Substitutions in a minibinder against a cyclophilin-like domain

The target was the cyclophilin-like domain-containing protein from Lacticaseibacillus manihotivorans.

Target sequence: MLLIVGGHSLFQSRHTITNPSQQHNKKINSTEPAANNNQMKITVNNRTIEATMADNSSAKAFLDWLDEGDQTLTLEDFEGMEKVGNLHKQFPTNDTPTNTEAGDLILYQGNKFVMYYGHNSWNFTRLGKMEGISATELKQLLGRGNVTVTLEHN

Starting binder sequence: VSEEIERLAREFAERYKRPFRPSRSALSEGARREAERVLREAGVDPDTFTDTGLRNFLRALRFSQ

Backbone model:
Amino acid sequence: MLLIVGGHSLFQSRHTITNPSQQHNKKINSTEPAANNNQMKITVNNRTIEATMADNSSAKAFLDWLDEGDQTLTLEDFEGMEKVGNLHKQFPTNDTPTNTEAGDLILYQGNKFVMYYGHNSWNFTRLGKMEGISATELKQLLGRGNVTVTLEHN
Amino acid sequence: VSEEIERLAREFAERYKRPFRPSRSALSEGARREAERVLREAGVDPDTFTDTGLRNFLRALRFSQ
């Protein structure tokens, strides 16, 4: 009893109220960790890259889309700096003047997913950034031609 | 040169004119020639474009179709 009916020292927060997690504490109860996760996983040639997604409505909509199921895309190369794939779906845009770097993830015209491994300057919407991979490694991994990638919300 | 390409070239020329500033070029020589040829056939002077403008025009040609 002194045990927080929901998570006092003995954690027996039995009812949803009790535990730090259980009460009909709406803010806790319906929570699933994946919903708070701003991480996306990109699989290319059996390599996995983690990406940190931007805090904007475009990236949120993109992650919500991935929650409906993983997506596999074929990307085409443009001029040795980026790989471009059609999403066949329109997303909200937040275009702003942007200078890209290797690792940048871009939404182009609301319906194209772009993985940058070089530099470009244009009005783009940022989706996120690939982590833990160098420009040289990324270029080698993506290769010269078309590349197939699988995207999933972590 | 198709009418769609001419329209795109004029749209880019209208939006991205002066002042022209040189930028580092990442565009291959072949791609540059292609973009310039298309612009000239559309009646647009490519010399008013930066390398960044040419790159993004060519990008739009390839991926907005």

All structures here were modeled, and the effects on binding are estimates that no experiment has tested.

The first mutant carried P22D, in a loop of the binder. The starting design had no reliable pose, so Pro22 had no contacts to assign. The predicted strength of binding grew, and this became the working design. Asp22 made no consistent contact with the target, so the gain may have come from freeing the loop of proline's rigid ring.

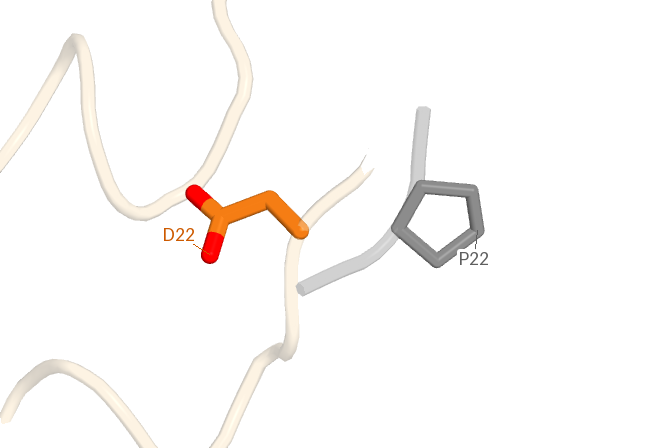
The P22D site, with no target residue near enough to draw; close-ups show old side chains in gray, new ones in orange and target residues in blue. These views use one predicted model apiece and draw its polar contacts as dashes; the description keeps to bonds found in a majority of the models.

Next came R21E and A26P in the same loop. Arg21 had no regular partner, and Ala26 only grazed the target's Met81. Binding was expected to be stronger than the working design's, and both substitutions were kept. Glu21 hydrogen-bonded to the target's Asn99 and, through its own backbone, to Ser121, while Pro26 brushed Glu79. The binder's Ser23 settled against Asn120 and its Ser25 bonded to the backbone of His119, although its Thr52 left Trp122. A better-seated loop probably outweighed that loss.

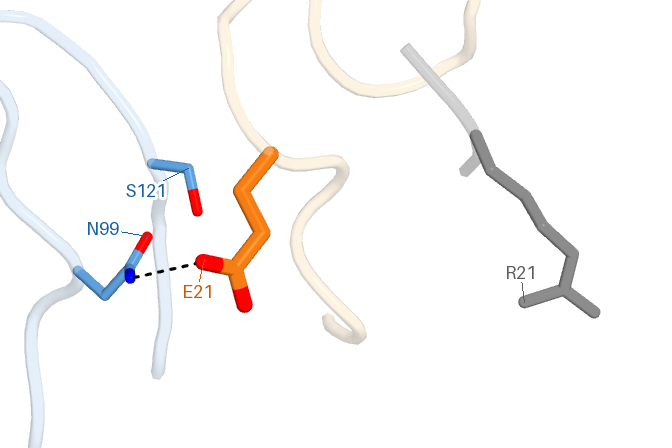
R21E with the target's Asn99 and Ser121, the old binder overlaid on the new pose.

R55Q, R59L and F63L changed the binder's third helix. All three original residues lay against the target's Phe78. Arg55 also touched Met81 and hydrogen-bonded to Asn120. Arg59 formed a salt bridge with Glu82 and contacted Tyr108 and Phe124. Phe63 met Glu76, Val84 and Lys112, bonding to that lysine through its backbone. Relative to the working design, predicted binding deteriorated sharply, and no reliable pose remained. Losing two long, charged side chains and an aromatic ring together probably stripped too much from this face.

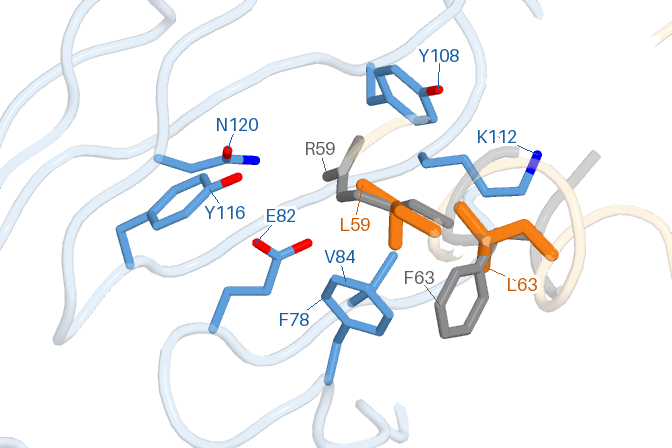
R59L and F63L among target residues including Phe78, Glu82, Val84 and Lys112.

Another mutant of that helix combined T52W, R55K and L58Q. Thr52 had rested on the target's Ser121, Leu58 on Phe78, and Arg55 on Phe78 and Met81 while bonding to Asn120. The modeled strength of binding shrank greatly, and the binder could not be placed with confidence. Lysine keeps arginine's charge but lacks its flat hydrogen-bonding head, tryptophan needs far more room than threonine, and glutamine is more polar than leucine. Any of these could have contributed.

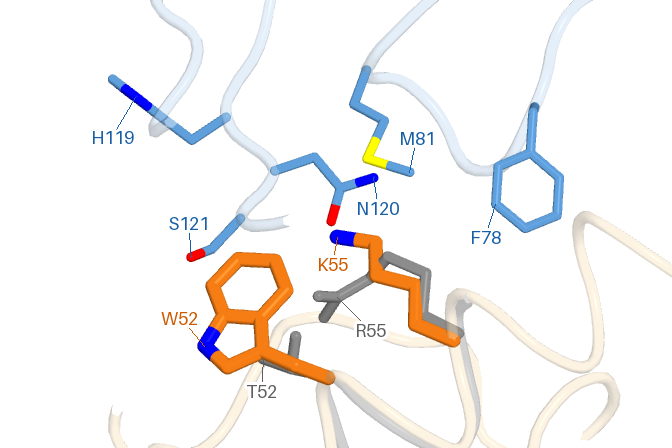
R55K and T52W near the target's Phe78, Met81, Asn120 and Ser121.

Back in the loop, S23A and L27M replaced a serine that touched the target's Asn120 and a leucine that lay against Glu79. Binding was expected to be weaker than the working design's. Ala23 had no lasting contact, Met27 only skimmed Glu79, and the binder's Glu21 lost its hydrogen bond to Asn99. The loop seemed to have loosened, though the two effects could not be separated.

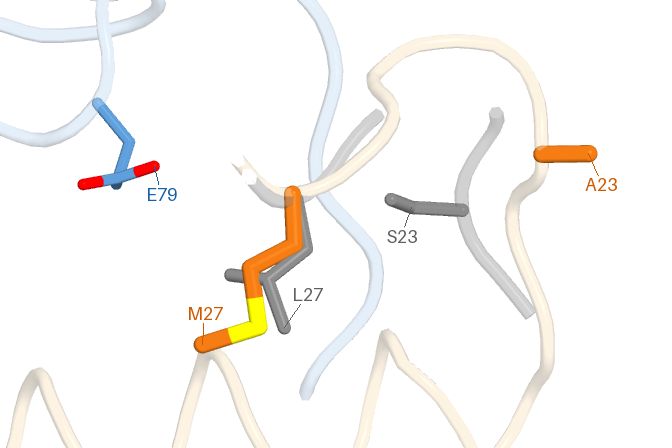
S23A and L27M with the target's Glu79, the old binder overlaid on the new pose.

F12D, D22N and A31E were tried together. Phe12, in the first helix, leaned on the target's Trp122. Asp22 lightly touched Ser121, and Ala31, in the second helix, lightly touched Glu79. Against the working design, predicted binding fell steeply, leaving no dependable pose. Aspartate is a poor substitute for an aromatic ring beside tryptophan, and a glutamate near Glu79 could be repelled, but neither explanation was tested alone.

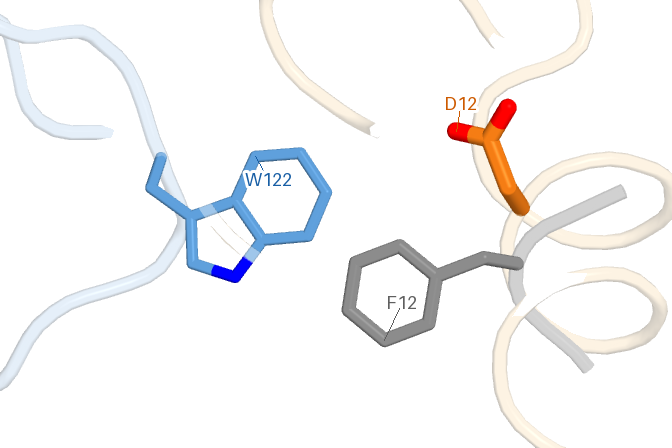
F12D beside the target's Trp122, the mutant overlaid on the earlier design's pose.

The next mutant joined P26A, a return to the starting residue, with L58D and R62L. Pro26 had just reached the target's Glu79, while Leu58 and Arg62 both pressed on Phe78 from the third helix. The computed strength of binding dropped greatly, and the model found no convincing pose. One plausible cause was Asp58, which put a short, charged group where leucine had covered an aromatic ring, close to the acidic Glu79.

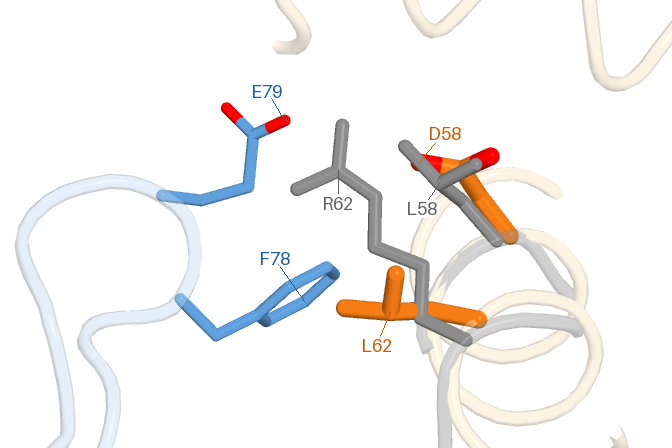
L58D and R62L near the target's Phe78 and Glu79.

F20I was a single substitution at a loop residue that packed against the target's Pro97 and Trp122. Binding was expected to be weaker than the working design's. Ile20 kept both partners and added Ser121, so the list of contacts did not explain the decline. A flat ring may simply fit against proline and tryptophan better than a branched aliphatic side chain does.

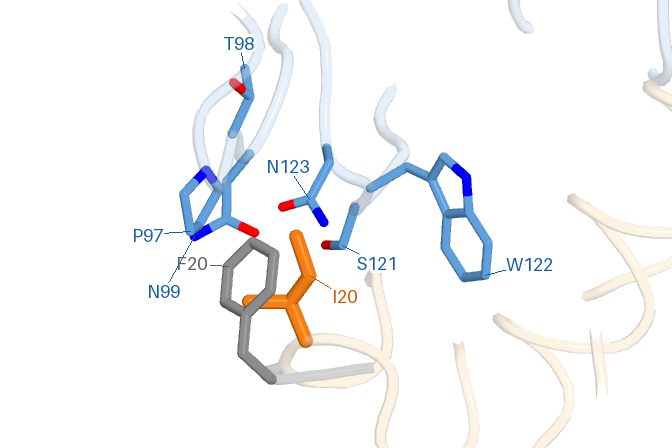
F20I with target residues including Pro97, Ser121 and Trp122.

D22N appeared again, now with R55M and F63I. Asp22 had grazed the target's Ser121, Arg55 had contacted Phe78, Met81 and Asn120, and Phe63 had sat among Glu76, Phe78, Val84 and Lys112. Compared with the working design, modeled binding deteriorated severely, with no trustworthy pose. Methionine offers some of arginine's length without its hydrogen-bond donors, and isoleucine covers less surface than phenylalanine. Both losses may have mattered, as may the loss of charge at position 22.

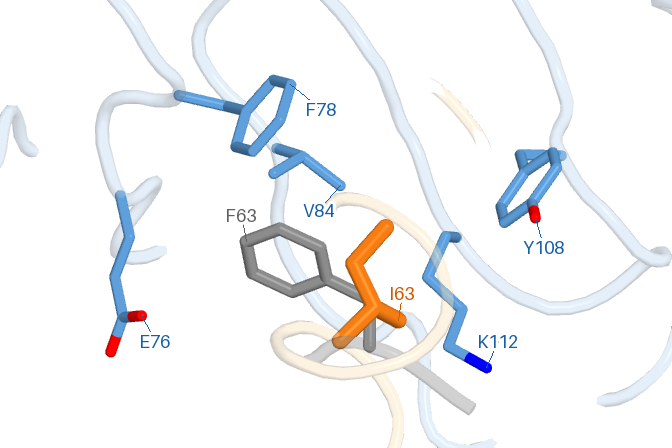
F63I among the target's Glu76, Phe78, Val84, Tyr108 and Lys112.

K17R, S25T and L27M all fell in loop positions. Lys17 had no stable target contact, Ser25 hydrogen-bonded to the backbone of the target's His119, and Leu27 rested on Glu79. The predicted strength of binding grew, and all three entered the working design. Thr25 preserved the hydrogen bond and added packing against Met81, while Arg17 found no steady partner and Met27 hardly reached Glu79. The binder's Glu21 traded its bonds to Asn99 and Ser121 for packing on Ser121. Threonine's extra methyl group was an appealing but unproven explanation. L27M had now appeared in both a predicted loss and a predicted gain, leaving its own effect unclear.

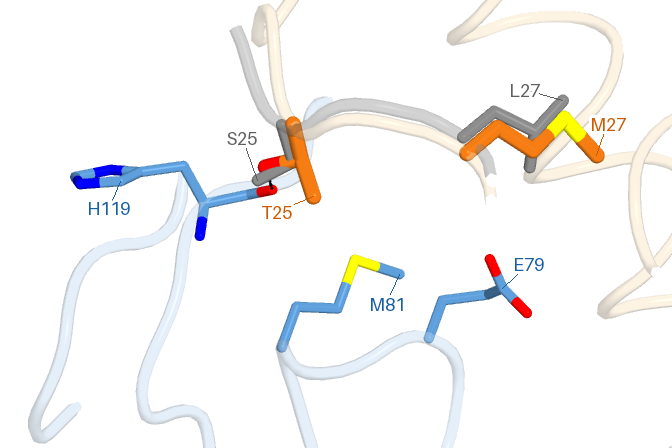
S25T and L27M with the target's Glu79, Met81 and His119.

P19Q, R33A and G53T followed. Pro19, in the loop, lay on the target's Trp122, whereas Arg33 in the second helix and Gly53 in the third had no consistent contacts. Binding was expected to be stronger than the working design's, and the three were carried forward. Thr53 now packed against Trp122, Gln19 brushed Asn123, and Ala33 remained without a partner.

The loop's contacts shifted too. The binder's Asp22 gained packing and hydrogen bonding with the target's Ser121, and its Phe20 exchanged Thr98 for Asn123. Its Glu21 and Ser23 let go of Ser121 and Asn120, respectively. The gain might have come from threonine supplying a side chain that glycine lacked, from the rearranged loop, or from both.

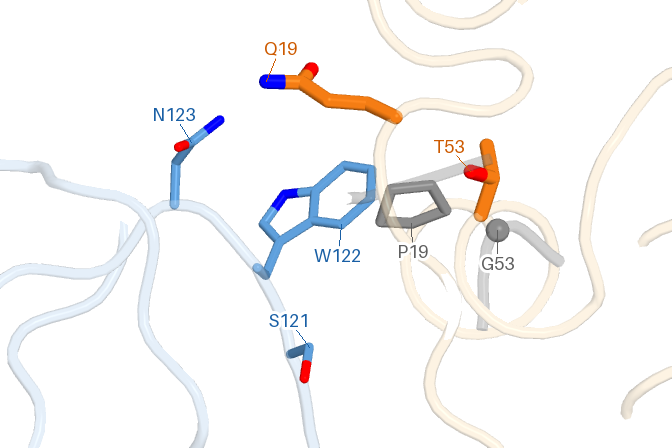
P19Q and G53T near the target's Ser121, Trp122 and Asn123.

Y16F and R24F introduced two phenylalanines. Tyr16, in the first helix, contacted the target's Trp122. Arg24, in the loop, hydrogen-bonded to the backbone of Thr100 and both bonded to and lay against His119. Relative to the working design, predicted binding deteriorated greatly. Phe16 still met Trp122, but Phe24 held no steady contact. The binder's Asp22 also lost its packing and a hydrogen bond with Ser121, and its Thr25 left Met81. This suggested that arginine had anchored the loop, though the missing tyrosine hydroxyl could also have counted.

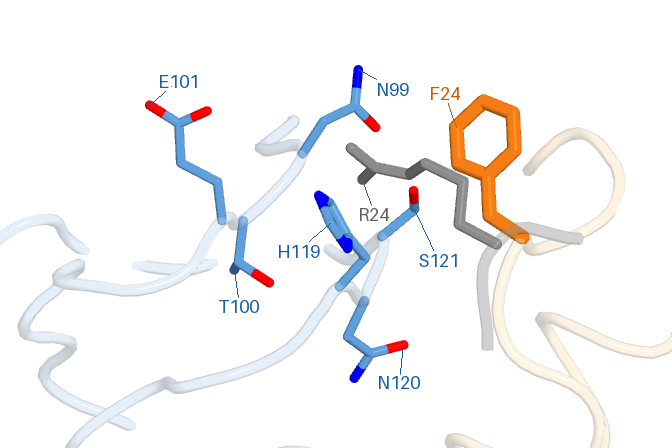
R24F with target residues including Thr100, Glu101 and His119.

R24Q changed that arginine alone, again putting its contacts with the target's Thr100 and His119 in question. The modeled strength of binding shrank, though less than with the preceding pair. Gln24 only grazed His119, and the binder's Asp22 and Ala31 stopped packing on Ser121 and Glu79, respectively. Glutamine can donate hydrogen bonds, so polarity alone appeared insufficient. The site probably favored arginine's reach and perhaps its positive charge.

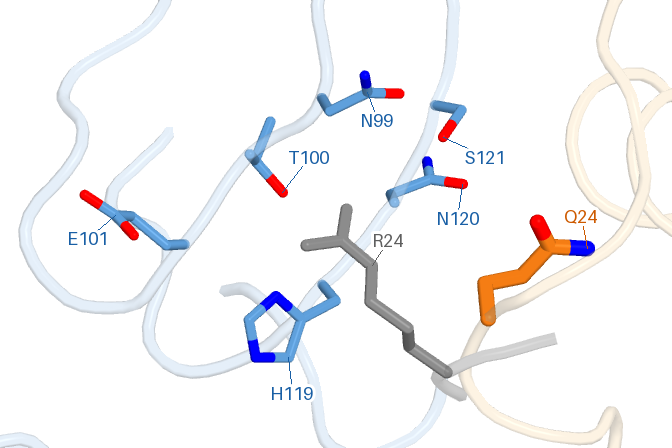
R24Q with target residues including Thr100, His119 and Asn120.

D22E lengthened one loop side chain by a single carbon. By this point Asp22 sat against the target's Ser121 and hydrogen-bonded to both its backbone and its side chain. Binding was expected to be far weaker than the working design's. Glu22 kept no stable contact with the target. Since the charge was unchanged, geometry was the likely cause, with the longer side chain unable to place its carboxylate where the serine could meet it.

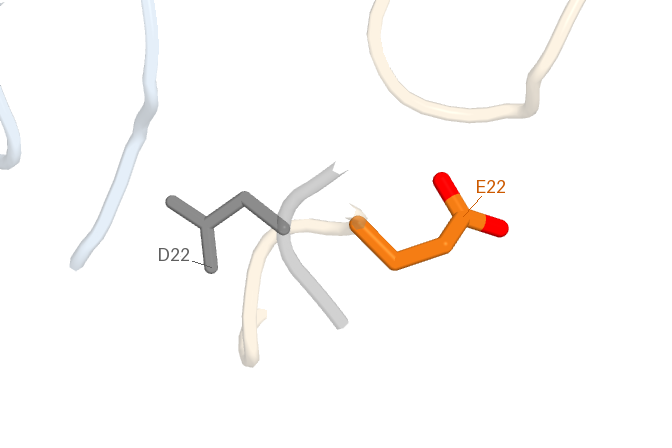
The D22E site, with the old binder overlaid on the new pose and no target residue near enough to draw.

A31H and N56V were paired next. Ala31 lay against the target's Glu79. Asn56, in the third helix, hydrogen-bonded to Asn120 and the backbone of Ser121 while touching Trp122. Against the working design, computed binding fell sharply, and no reliable pose emerged. Valine's side chain cannot make asparagine's hydrogen bonds, and histidine may have been too bulky for the space alanine occupied.

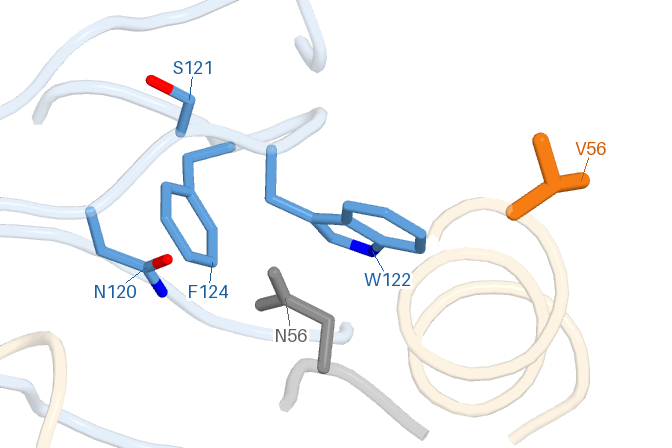
N56V near the target's Asn120, Ser121 and Trp122, the mutant overlaid on the earlier design's pose.

F12V, A31V and R59Y altered one position in each helix. Phe12 had touched the target's Trp122, and Ala31 its Glu79. Arg59 had run past Phe78, Tyr108 and Phe124 and paired with Glu82. The predicted strength of binding shrank greatly, and the binder had no convincing placement. Tyrosine might suit those aromatic neighbors but could not replace the salt bridge. The valines may have added to the damage, one by covering less of Trp122 and the other by crowding Glu79.

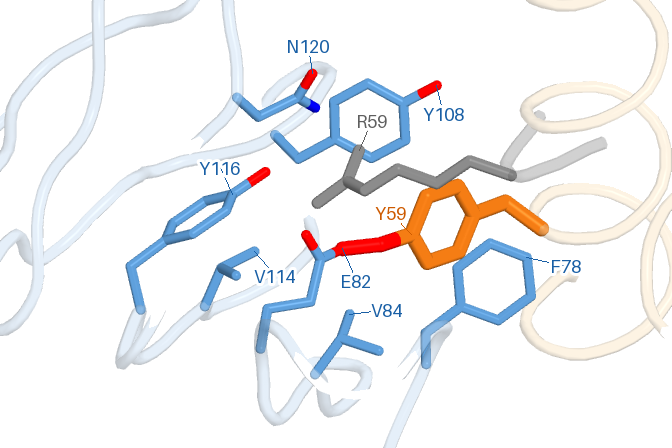
R59Y among target residues including Phe78, Glu82 and Tyr108.

F12S, D22P and R62V replaced the phenylalanine on the target's Trp122, the aspartate bonded to Ser121 and an arginine lying on Phe78. Binding was expected to be much weaker than the working design's. Ser12 and the restored Pro22 had no regular contacts, and Val62 scarcely reached Phe78. The binder's Arg55 also lost Phe78 and Asn120, and its Ser64 lost a hydrogen bond to Gln109. New contacts formed from the binder's Glu21 to Ser121, Ser23 to His119 and Thr52 to Trp122, but apparently could not make up for losses across the interface.

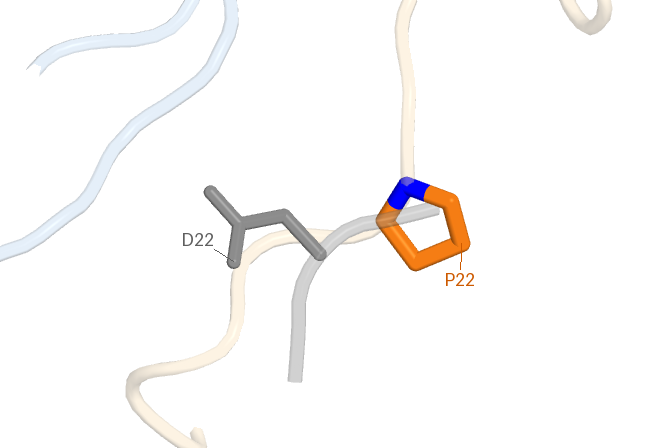
The D22P site, with the old binder overlaid on the new pose and no target residue near enough to draw.

The best design overall carried K17R, P19Q, R21E, P22D, S25T, A26P, L27M, R33A and G53T. It had a confidently modeled interface and was predicted to bind far better than the starting design.

Final binder sequence: VSEEIERLAREFAERYRRQFEDSRTPMSEGARAEAERVLREAGVDPDTFTDTTLRNFLRALRFSQ

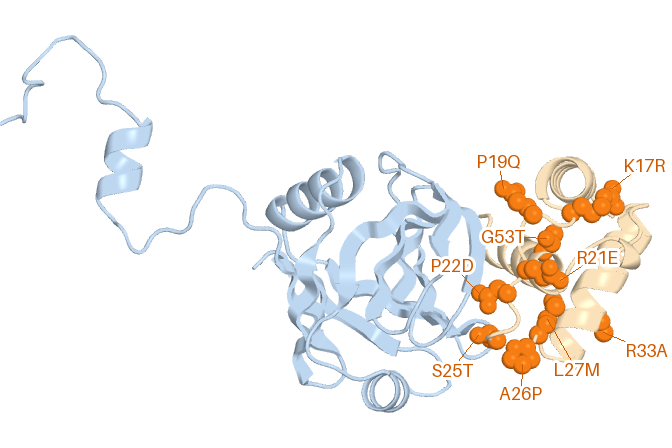
The final complex, with the target in pale blue, the binder in pale orange and side chains that differ from the start as orange spheres.

The predictions favored a binder that covered two aromatic residues on the target's strands. The target's Phe78 was met by the binder's Arg55, Leu58, Arg59, Arg62 and Phe63, all long or hydrophobic side chains, with Arg59 also pairing with Glu82. The target's Trp122 was met by the binder's aromatic Phe12, Tyr16 and Phe20, together with Thr53 and Asn56. Most of these positions were changed only in groups, so their individual importance remained uncertain. Position 20 was tested alone and preferred phenylalanine to isoleucine.

The target's stretch from His119 to Ser121 appeared to want precisely placed polar groups. The clearest predicted preferences were for a short aspartate at binder position 22 and a long arginine at 24, supported by hydrogen bonds from Thr25, Arg55 and Asn56. Beside the target's Glu79, the favored design used a hydrogen-bonding serine at 28 and a small alanine at 31. The models argued against trimming the side chains around Phe78 and Trp122, putting acids in place of their hydrophobic partners, or assuming that a similar residue would do, since even aspartate to glutamate brought a large predicted loss.